# Side-chain edits in a minibinder against a KEOPS Pcc1-like subunit

The target, a KEOPS complex Pcc1-like subunit from Pyrodictiaceae: MSGCIRLRGLSEKLAKALARSLETEARNPPDPGRGRVVVRAGPSVLEICLEARDLSSARTLVNAYLSLAAAALEAVEAVGG

The starting minibinder, 79 residues long: SIFVRRIVRQARKLIPKLERKVKKFAAKDPKKNKKKAKRYRKLIKKQKRKIKKAAKEGDESELRAIIAVLVLAIDLLDE

Predicted complex (target, then binder):
Amino acid sequence: MSGCIRLRGLSEKLAKALARSLETEARNPPDPGRGRVVVRAGPSVLEICLEARDLSSARTLVNAYLSLAAAALEAVEAVGG
Amino acid sequence: SIFVRRIVRQARKLIPKLERKVKKFAAKDPKKNKKKAKRYRKLIKKQKRKIKKAAKEGDESELRAIIAVLVLAIDLLDE
Repeated sequence: MSGCIRLRGLSEKLAKALARSLETEARNPPDPGRGRVVVRAGPSVLEICLEARDLSSARTLVNAYLSLAAAALEAVEAVGG
Repeated sequence: SIFVRRIVRQARKLIPKLERKVKKFAAKDPKKNKKKAKRYRKLIKKQKRKIKKAAKEGDESELRAIIAVLVLAIDLLDE
């Protein structure tokens, strides 16, 4: 089960920084048996690509990475004003 | 458990690293960067409280979110 999610509307600096933050999780996942995640940054896009064992694992990985991204972006918004 | 303690240690190591980055950021242009540095210090204080609570509750997913926040903040200040 594979696919990619693209988050648009991010500055290049923020997309790169968020990609590095999410790569920390991808290198040390809580359950490596669910699949693999690769995070990439483009000009104004963050791409989260996954290769999951099954549909249930894919859903769990998608929800986990979107939740991490949301938490990080919300916190940085508070400091950036 | 052993995994929660390891994640707590990881999060706690990131705190002084972010503090050093904020200090350097503030020092680069004290008048221009004063307000943003203050907001970063508030962020750090909030994450310290969250780490303490999440560690007590064994909330691994919250600890992983805290780490994502700290790593993002550190990386943004490096540029």

The site is largely helical. Target A17, L18, A72, A75, V76 and V79 form a nonpolar surface, bordered by target K13, R20, S21, E25 and a loop carrying P30. The binder lays helix 3 across this surface, while its helix 2 meets target V79.

All structures and outcomes here are computed, so they are plausible predictions that no measurement has confirmed. Each design is built on and compared with the reference, the best design so far, initially the starting sequence.

## V69W

What happens if tryptophan replaces V69 in binder helix 3?

Prediction: With V69W, computed binding goes down sharply. The valine rests against target A75, whereas the variant cannot be placed on the target reliably. A broad, rigid ring probably fits poorly between the helices. The reference is unchanged.

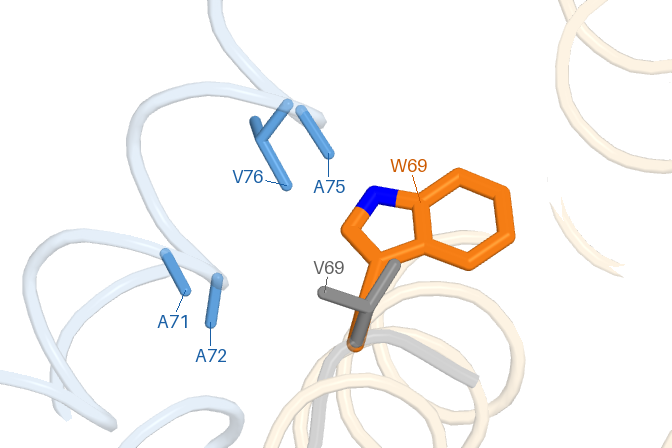
V69W near target A71, A72, A75 and V76, with the old side chain in gray, the new one in orange and target residues in blue. The close-ups each come from a single predicted structure, whose polar contacts are dashed; a bond that most other predictions lack is treated as absent in the text.

## K36L

How does leucine fare at position 36 in binder helix 2?

Prediction: K36L leaves predicted affinity about the same. The lysine only grazes target V79 and G80, while leucine settles against V79. This added nonpolar contact brings no evident benefit, and the edit is not kept.

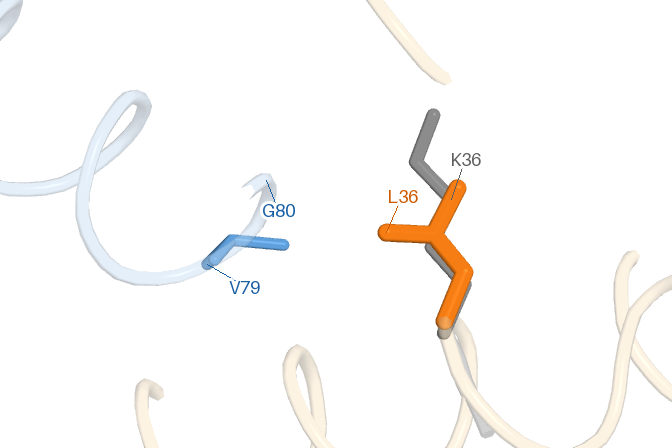
K36L beside target V79 and G80.

## I7Y + K36Q

What about glutamine there, with a tyrosine in binder helix 1?

Prediction: I7Y + K36Q is predicted to boost binding and becomes the reference. Binder Q36 hydrogen-bonds to the backbone of target V79, and Y7 brushes target P30, where I7 has no steady contact. Binder L43 and V69 gain target A75 and A71, respectively, although binder R64 loses its hydrogen bond to target N28. An amide plausibly suits the exposed backbone at a helix end, but neither edit is tested alone.

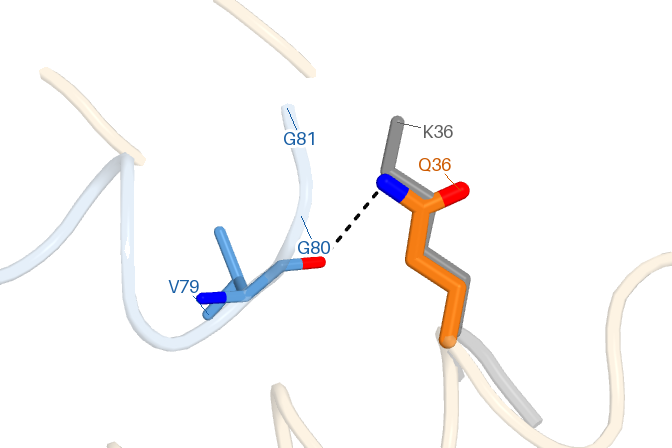
K36Q with target V79, G80 and G81.

## R6Y + L72V

What follows from tyrosine at binder position 6 and a shorter side chain at 72?

Prediction: The predicted effect of R6Y + L72V is neutral. Like the leucine, binder V72 touches target A17, L18, A72 and V76, suggesting that either can cover this patch. Binder Y6 gives up only a faint contact with target N28. Neither edit is carried forward.

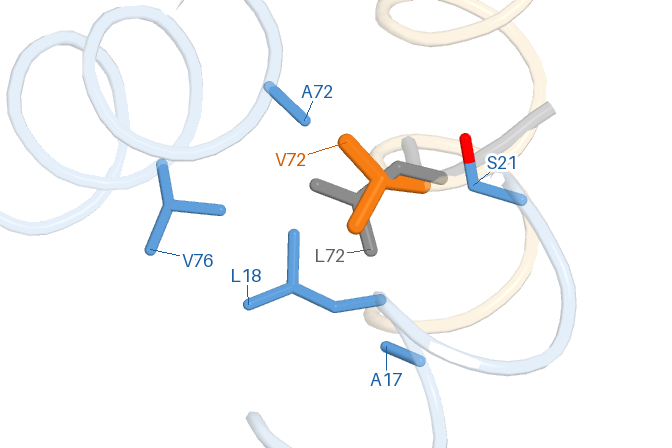
L72V among target A17, L18, S21, A72 and V76.

## R6Y + L43M

And if that tyrosine comes with methionine at binder position 43?

Prediction: Predicted affinity is lower for R6Y + L43M. Binder L43, in helix 2, spans target A75 and V79, but methionine keeps only V79, and binder V69 loses target A71. Y6 again has no lasting partner. Branched leucine may fill this spot better than flexible methionine, though the pairing leaves the cause uncertain. The reference stands.

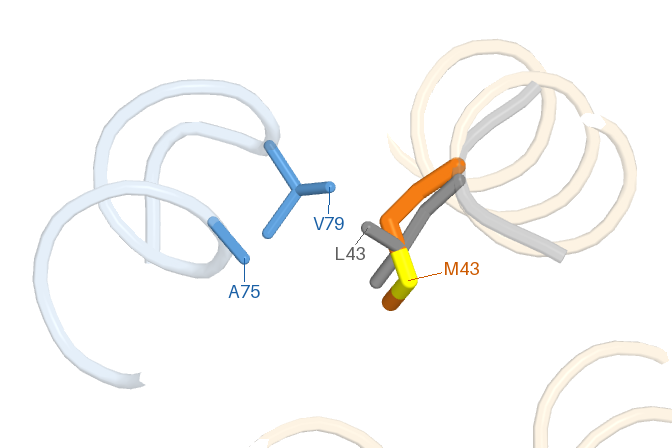
L43M next to target A75 and V79.

## F3R

What does arginine do in place of F3 in binder helix 1?

Prediction: Computed binding goes up with F3R, which joins the reference. Phenylalanine hardly reaches target P30, while arginine lies against it and hydrogen-bonds to its backbone. The loop seems to suit a long side chain that offers both surface contact and a hydrogen-bond donor.

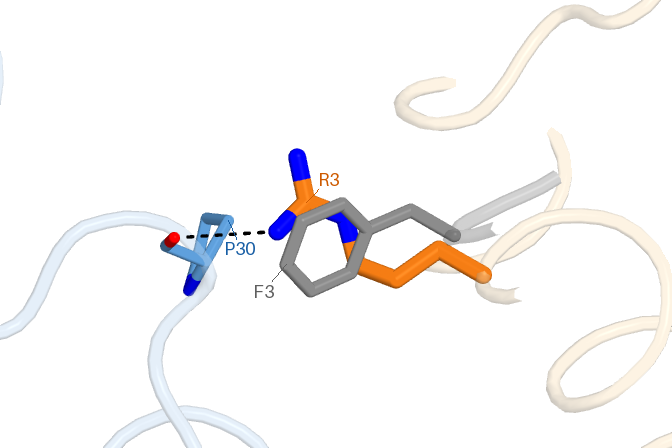
F3R beside target P30.

## Q10T + L43R

How does the binder respond to threonine at 10 and arginine at 43?

Prediction: Q10T + L43R has a strongly negative predicted effect and is set aside. In the reference, binder Q10 in helix 1 merely skims target T24, while L43 sits against target A75 and V79. The variant has no dependable bound arrangement. Pushing a charge into that nonpolar contact is the likelier cause, although Q10T may contribute.

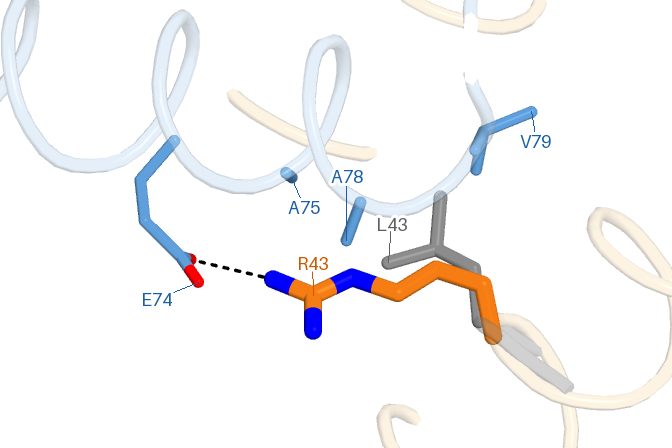
L43R with target E74, A75, A78 and V79.

## R3K + R39I

What if two binder arginines become lysine and isoleucine?

Prediction: R3K + R39I is predicted to diminish binding greatly. Binder K3 keeps the hydrogen bond to target P30 but no longer lies against the proline. In helix 2, I39 touches target A78 as well as V79, yet binder L43 loses V79. Either loss could matter, and added nonpolar contacts do not make up the difference. Both arginines stay.

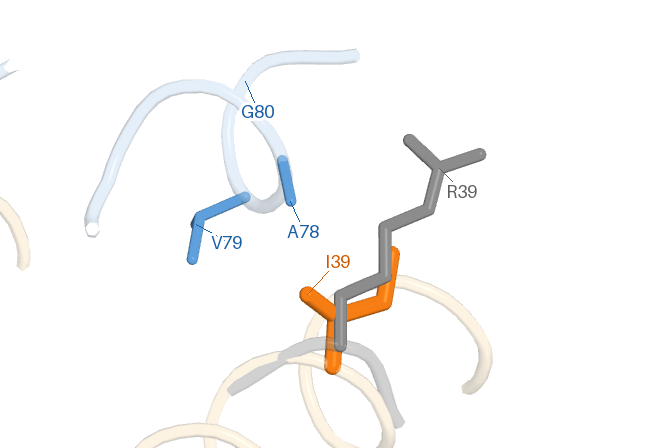
R39I near target A78, V79 and G80.

## R3M + V69L

How do methionine at binder position 3 and leucine at 69 compare with the reference?

Prediction: For R3M + V69L, predicted affinity is much lower. Methionine, whose side chain cannot donate a hydrogen bond, loses target P30 altogether. Binder L69 retains target A75 but gives up A71. Both the lost loop contact and the altered shape at 69 may contribute, and neither edit is kept.

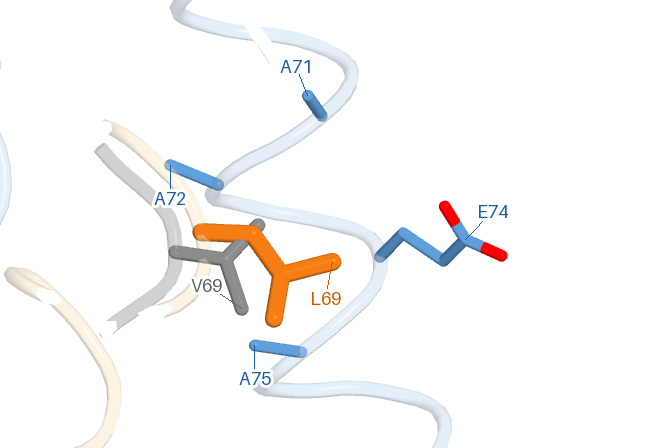
V69L facing target A71, A72, E74 and A75.

## V69R

What does a charged side chain do at binder position 69?

Prediction: V69R leaves computed binding essentially level. Arginine preserves valine's contacts with target A71 and A75 and adds a salt bridge to target E74. Its slender stem probably stands in for valine, while the cost of ordering the chain and shedding water may offset the charge pairing. The reference keeps valine.

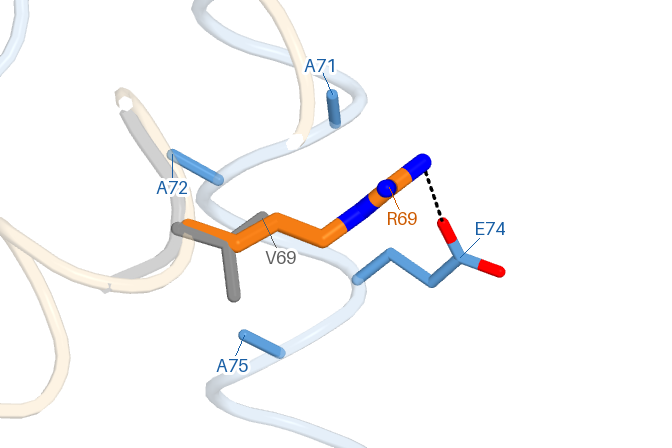
V69R facing target A71, A72, E74 and A75.

## L72V + E79D

What comes of shortening both binder L72 and the terminal E79?

Prediction: The predicted effect of L72V + E79D is positive, making this the reference. Binder V72 keeps the leucine's partners, and D79, like E79, only grazes target K13. Nearby, binder A68 gains target L68, and binder L76 gains target V76. The smaller valine may let helix 3 settle closer, but its neutral result alongside R6Y cautions against crediting it alone.

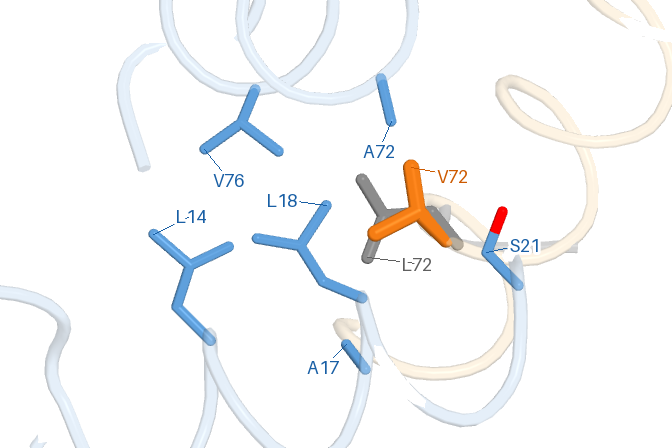
L72V among target L14, A17, L18, S21, A72 and V76.

## Y40H + V72L

What if leucine returns to binder position 72 while Y40 becomes histidine?

Prediction: Computed binding goes down steeply with Y40H + V72L. Binder H40, in helix 2, still meets target V79. L72 adds target L14, but binder A68 loses target L68. The longer leucine may disturb the seating of helix 3, and the smaller, more polar histidine may cover the target valine less well. The reference holds.

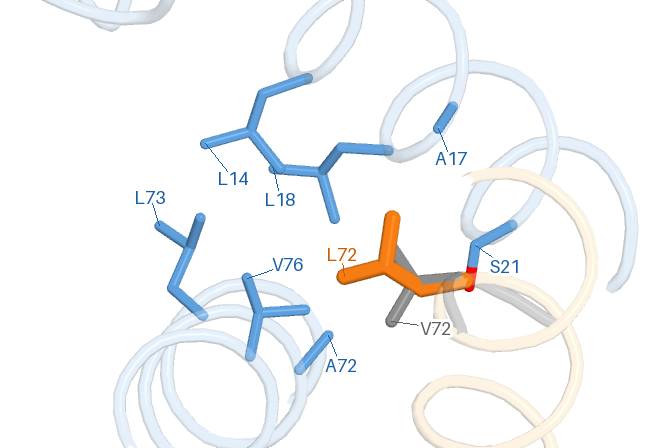
V72L among target L14, A17, L18, A72 and V76.

## R39I + A68L

How do isoleucine at binder position 39 and leucine at 68 fare together?

Prediction: R39I + A68L is predicted to diminish binding severely and is dropped. No trustworthy complex emerges. In the reference, binder R39 touches target V79, while binder A68 nestles against target L68 and makes a backbone hydrogen bond to target S21. Leucine may crowd this close approach, although R39I also appears in another poorly ranked pair.

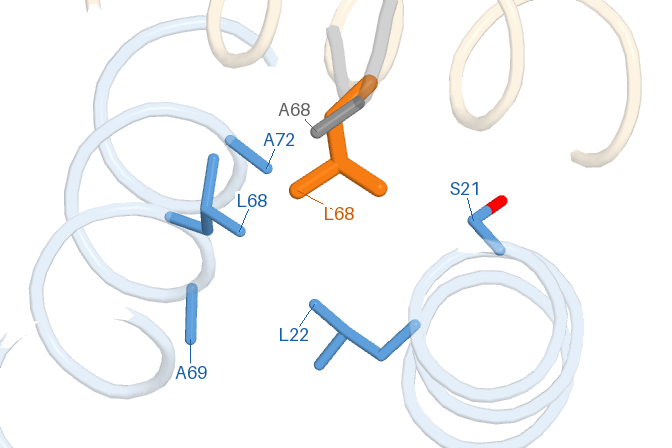
A68L with target S21, L22, L68, A69 and A72.

## S61F + D75A

What happens when binder helix 3 gains a ring and loses an acid?

Prediction: Predicted affinity is higher with S61F + D75A, and both edits enter the reference. Binder S61 has no steady partner, whereas F61 reaches target A64, S67 and L68. Binder A75 still touches target A17 and R20, and the salt bridge to R20 passes from binder D75 to D78. Binder V72 loses target L18. The ring plausibly buries fresh surface while the charge stays paired, but the two contributions cannot be separated.

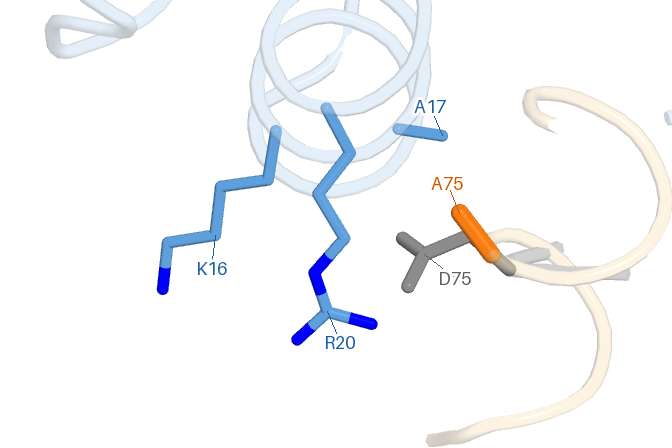
D75A near target K16, A17 and R20.

## A68V + V69R

What is the effect of enlarging binder neighbours 68 and 69?

Prediction: A68V + V69R makes little difference to predicted affinity. Binder V68 retains the hydrogen bond to target S21 and the contact with target L68, and adds target A72. Binder R69 again pairs with target E74. A modest enlargement at binder position 68 thus appears tolerable in this pair, but the reference is unchanged.

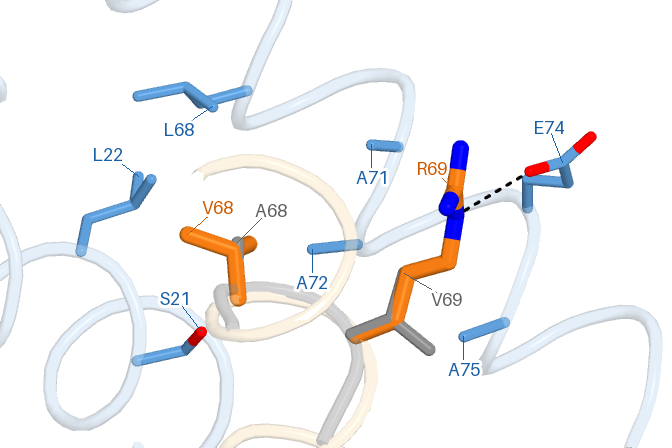
A68V + V69R with target S21, L68, A71, A72, E74 and A75.

## V71H

How does histidine compare with V71 in binder helix 3?

Prediction: Computed binding holds roughly steady with V71H. Histidine keeps target S21 and T24 but loses R20, while binder V72 regains target L18. This fairly polar edge seems to accept either side chain. The edit is not adopted.

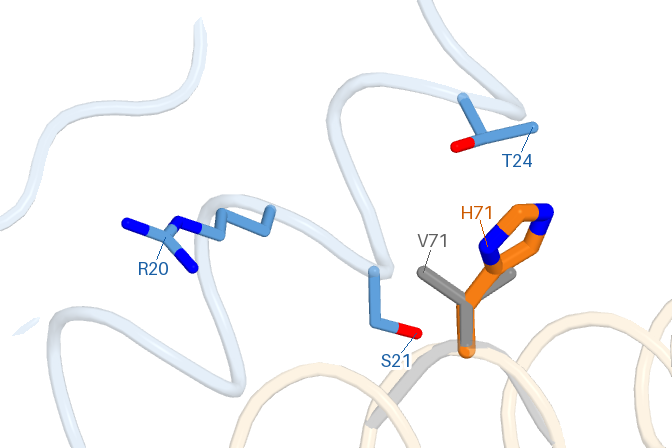
V71H beside target R20, S21 and T24.

## Y40V

What if valine replaces the ring at binder position 40?

Prediction: Y40V has a large negative predicted effect. The valine touches target A78 as well as V79, but binder R39 and L43 both lose V79, shifting to target A78 and E74, respectively. Binder V69 also loses target A71. The tyrosine probably helps hold helix 2 in position around target V79, and it stays.

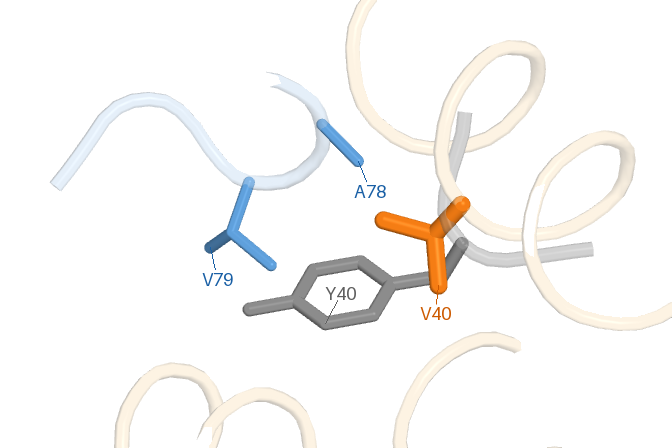
Y40V next to target A78 and V79.

## The resulting design

The best design overall carries F3R + I7Y + K36Q + S61F + L72V + D75A + E79D, and its predicted affinity is far higher than that of the start.

Its sequence: SIRVRRYVRQARKLIPKLERKVKKFAAKDPKKNKKQAKRYRKLIKKQKRKIKKAAKEGDEFELRAIIAVLVVAIALLDD

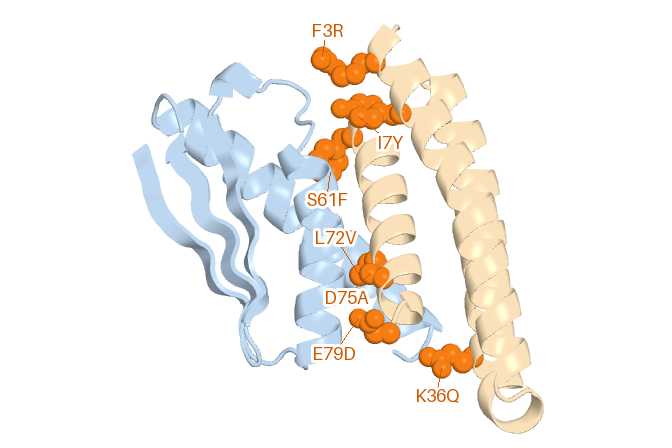
The whole final complex, with the target pale blue, the binder pale orange and side chains that differ from the start as orange spheres.

## What does this target want from a binder?

Along binder helix 3, the predictions favor compact nonpolar residues at 68, 69 and 72, with L76 alongside, against the target's alanine-rich surface. They also favor phenylalanine at 61 together with alanine at 75, leaving binder D78 to pair with target R20 while binder R64 pairs with target E25.

On helix 2, they favor R39, Y40 and L43 gathered around target V79, with the clearest evidence for the large ring at 40. At the margins, they favor side chains that hydrogen-bond to target backbone: arginine at binder position 3 and, tested together with Y7, glutamine at 36.

The predictions argue against tryptophan at binder position 69 and valine at 40. Less certainly, because the edits come in pairs, they disfavor leucine at 68 or 69, histidine at 40, and replacing R3, R39 or L43. Arginine at 69 and histidine at 71 are tolerated without gain. An extra contact alone often leaves computed binding unchanged, so an edit is best judged also by whether its neighbours keep their partners.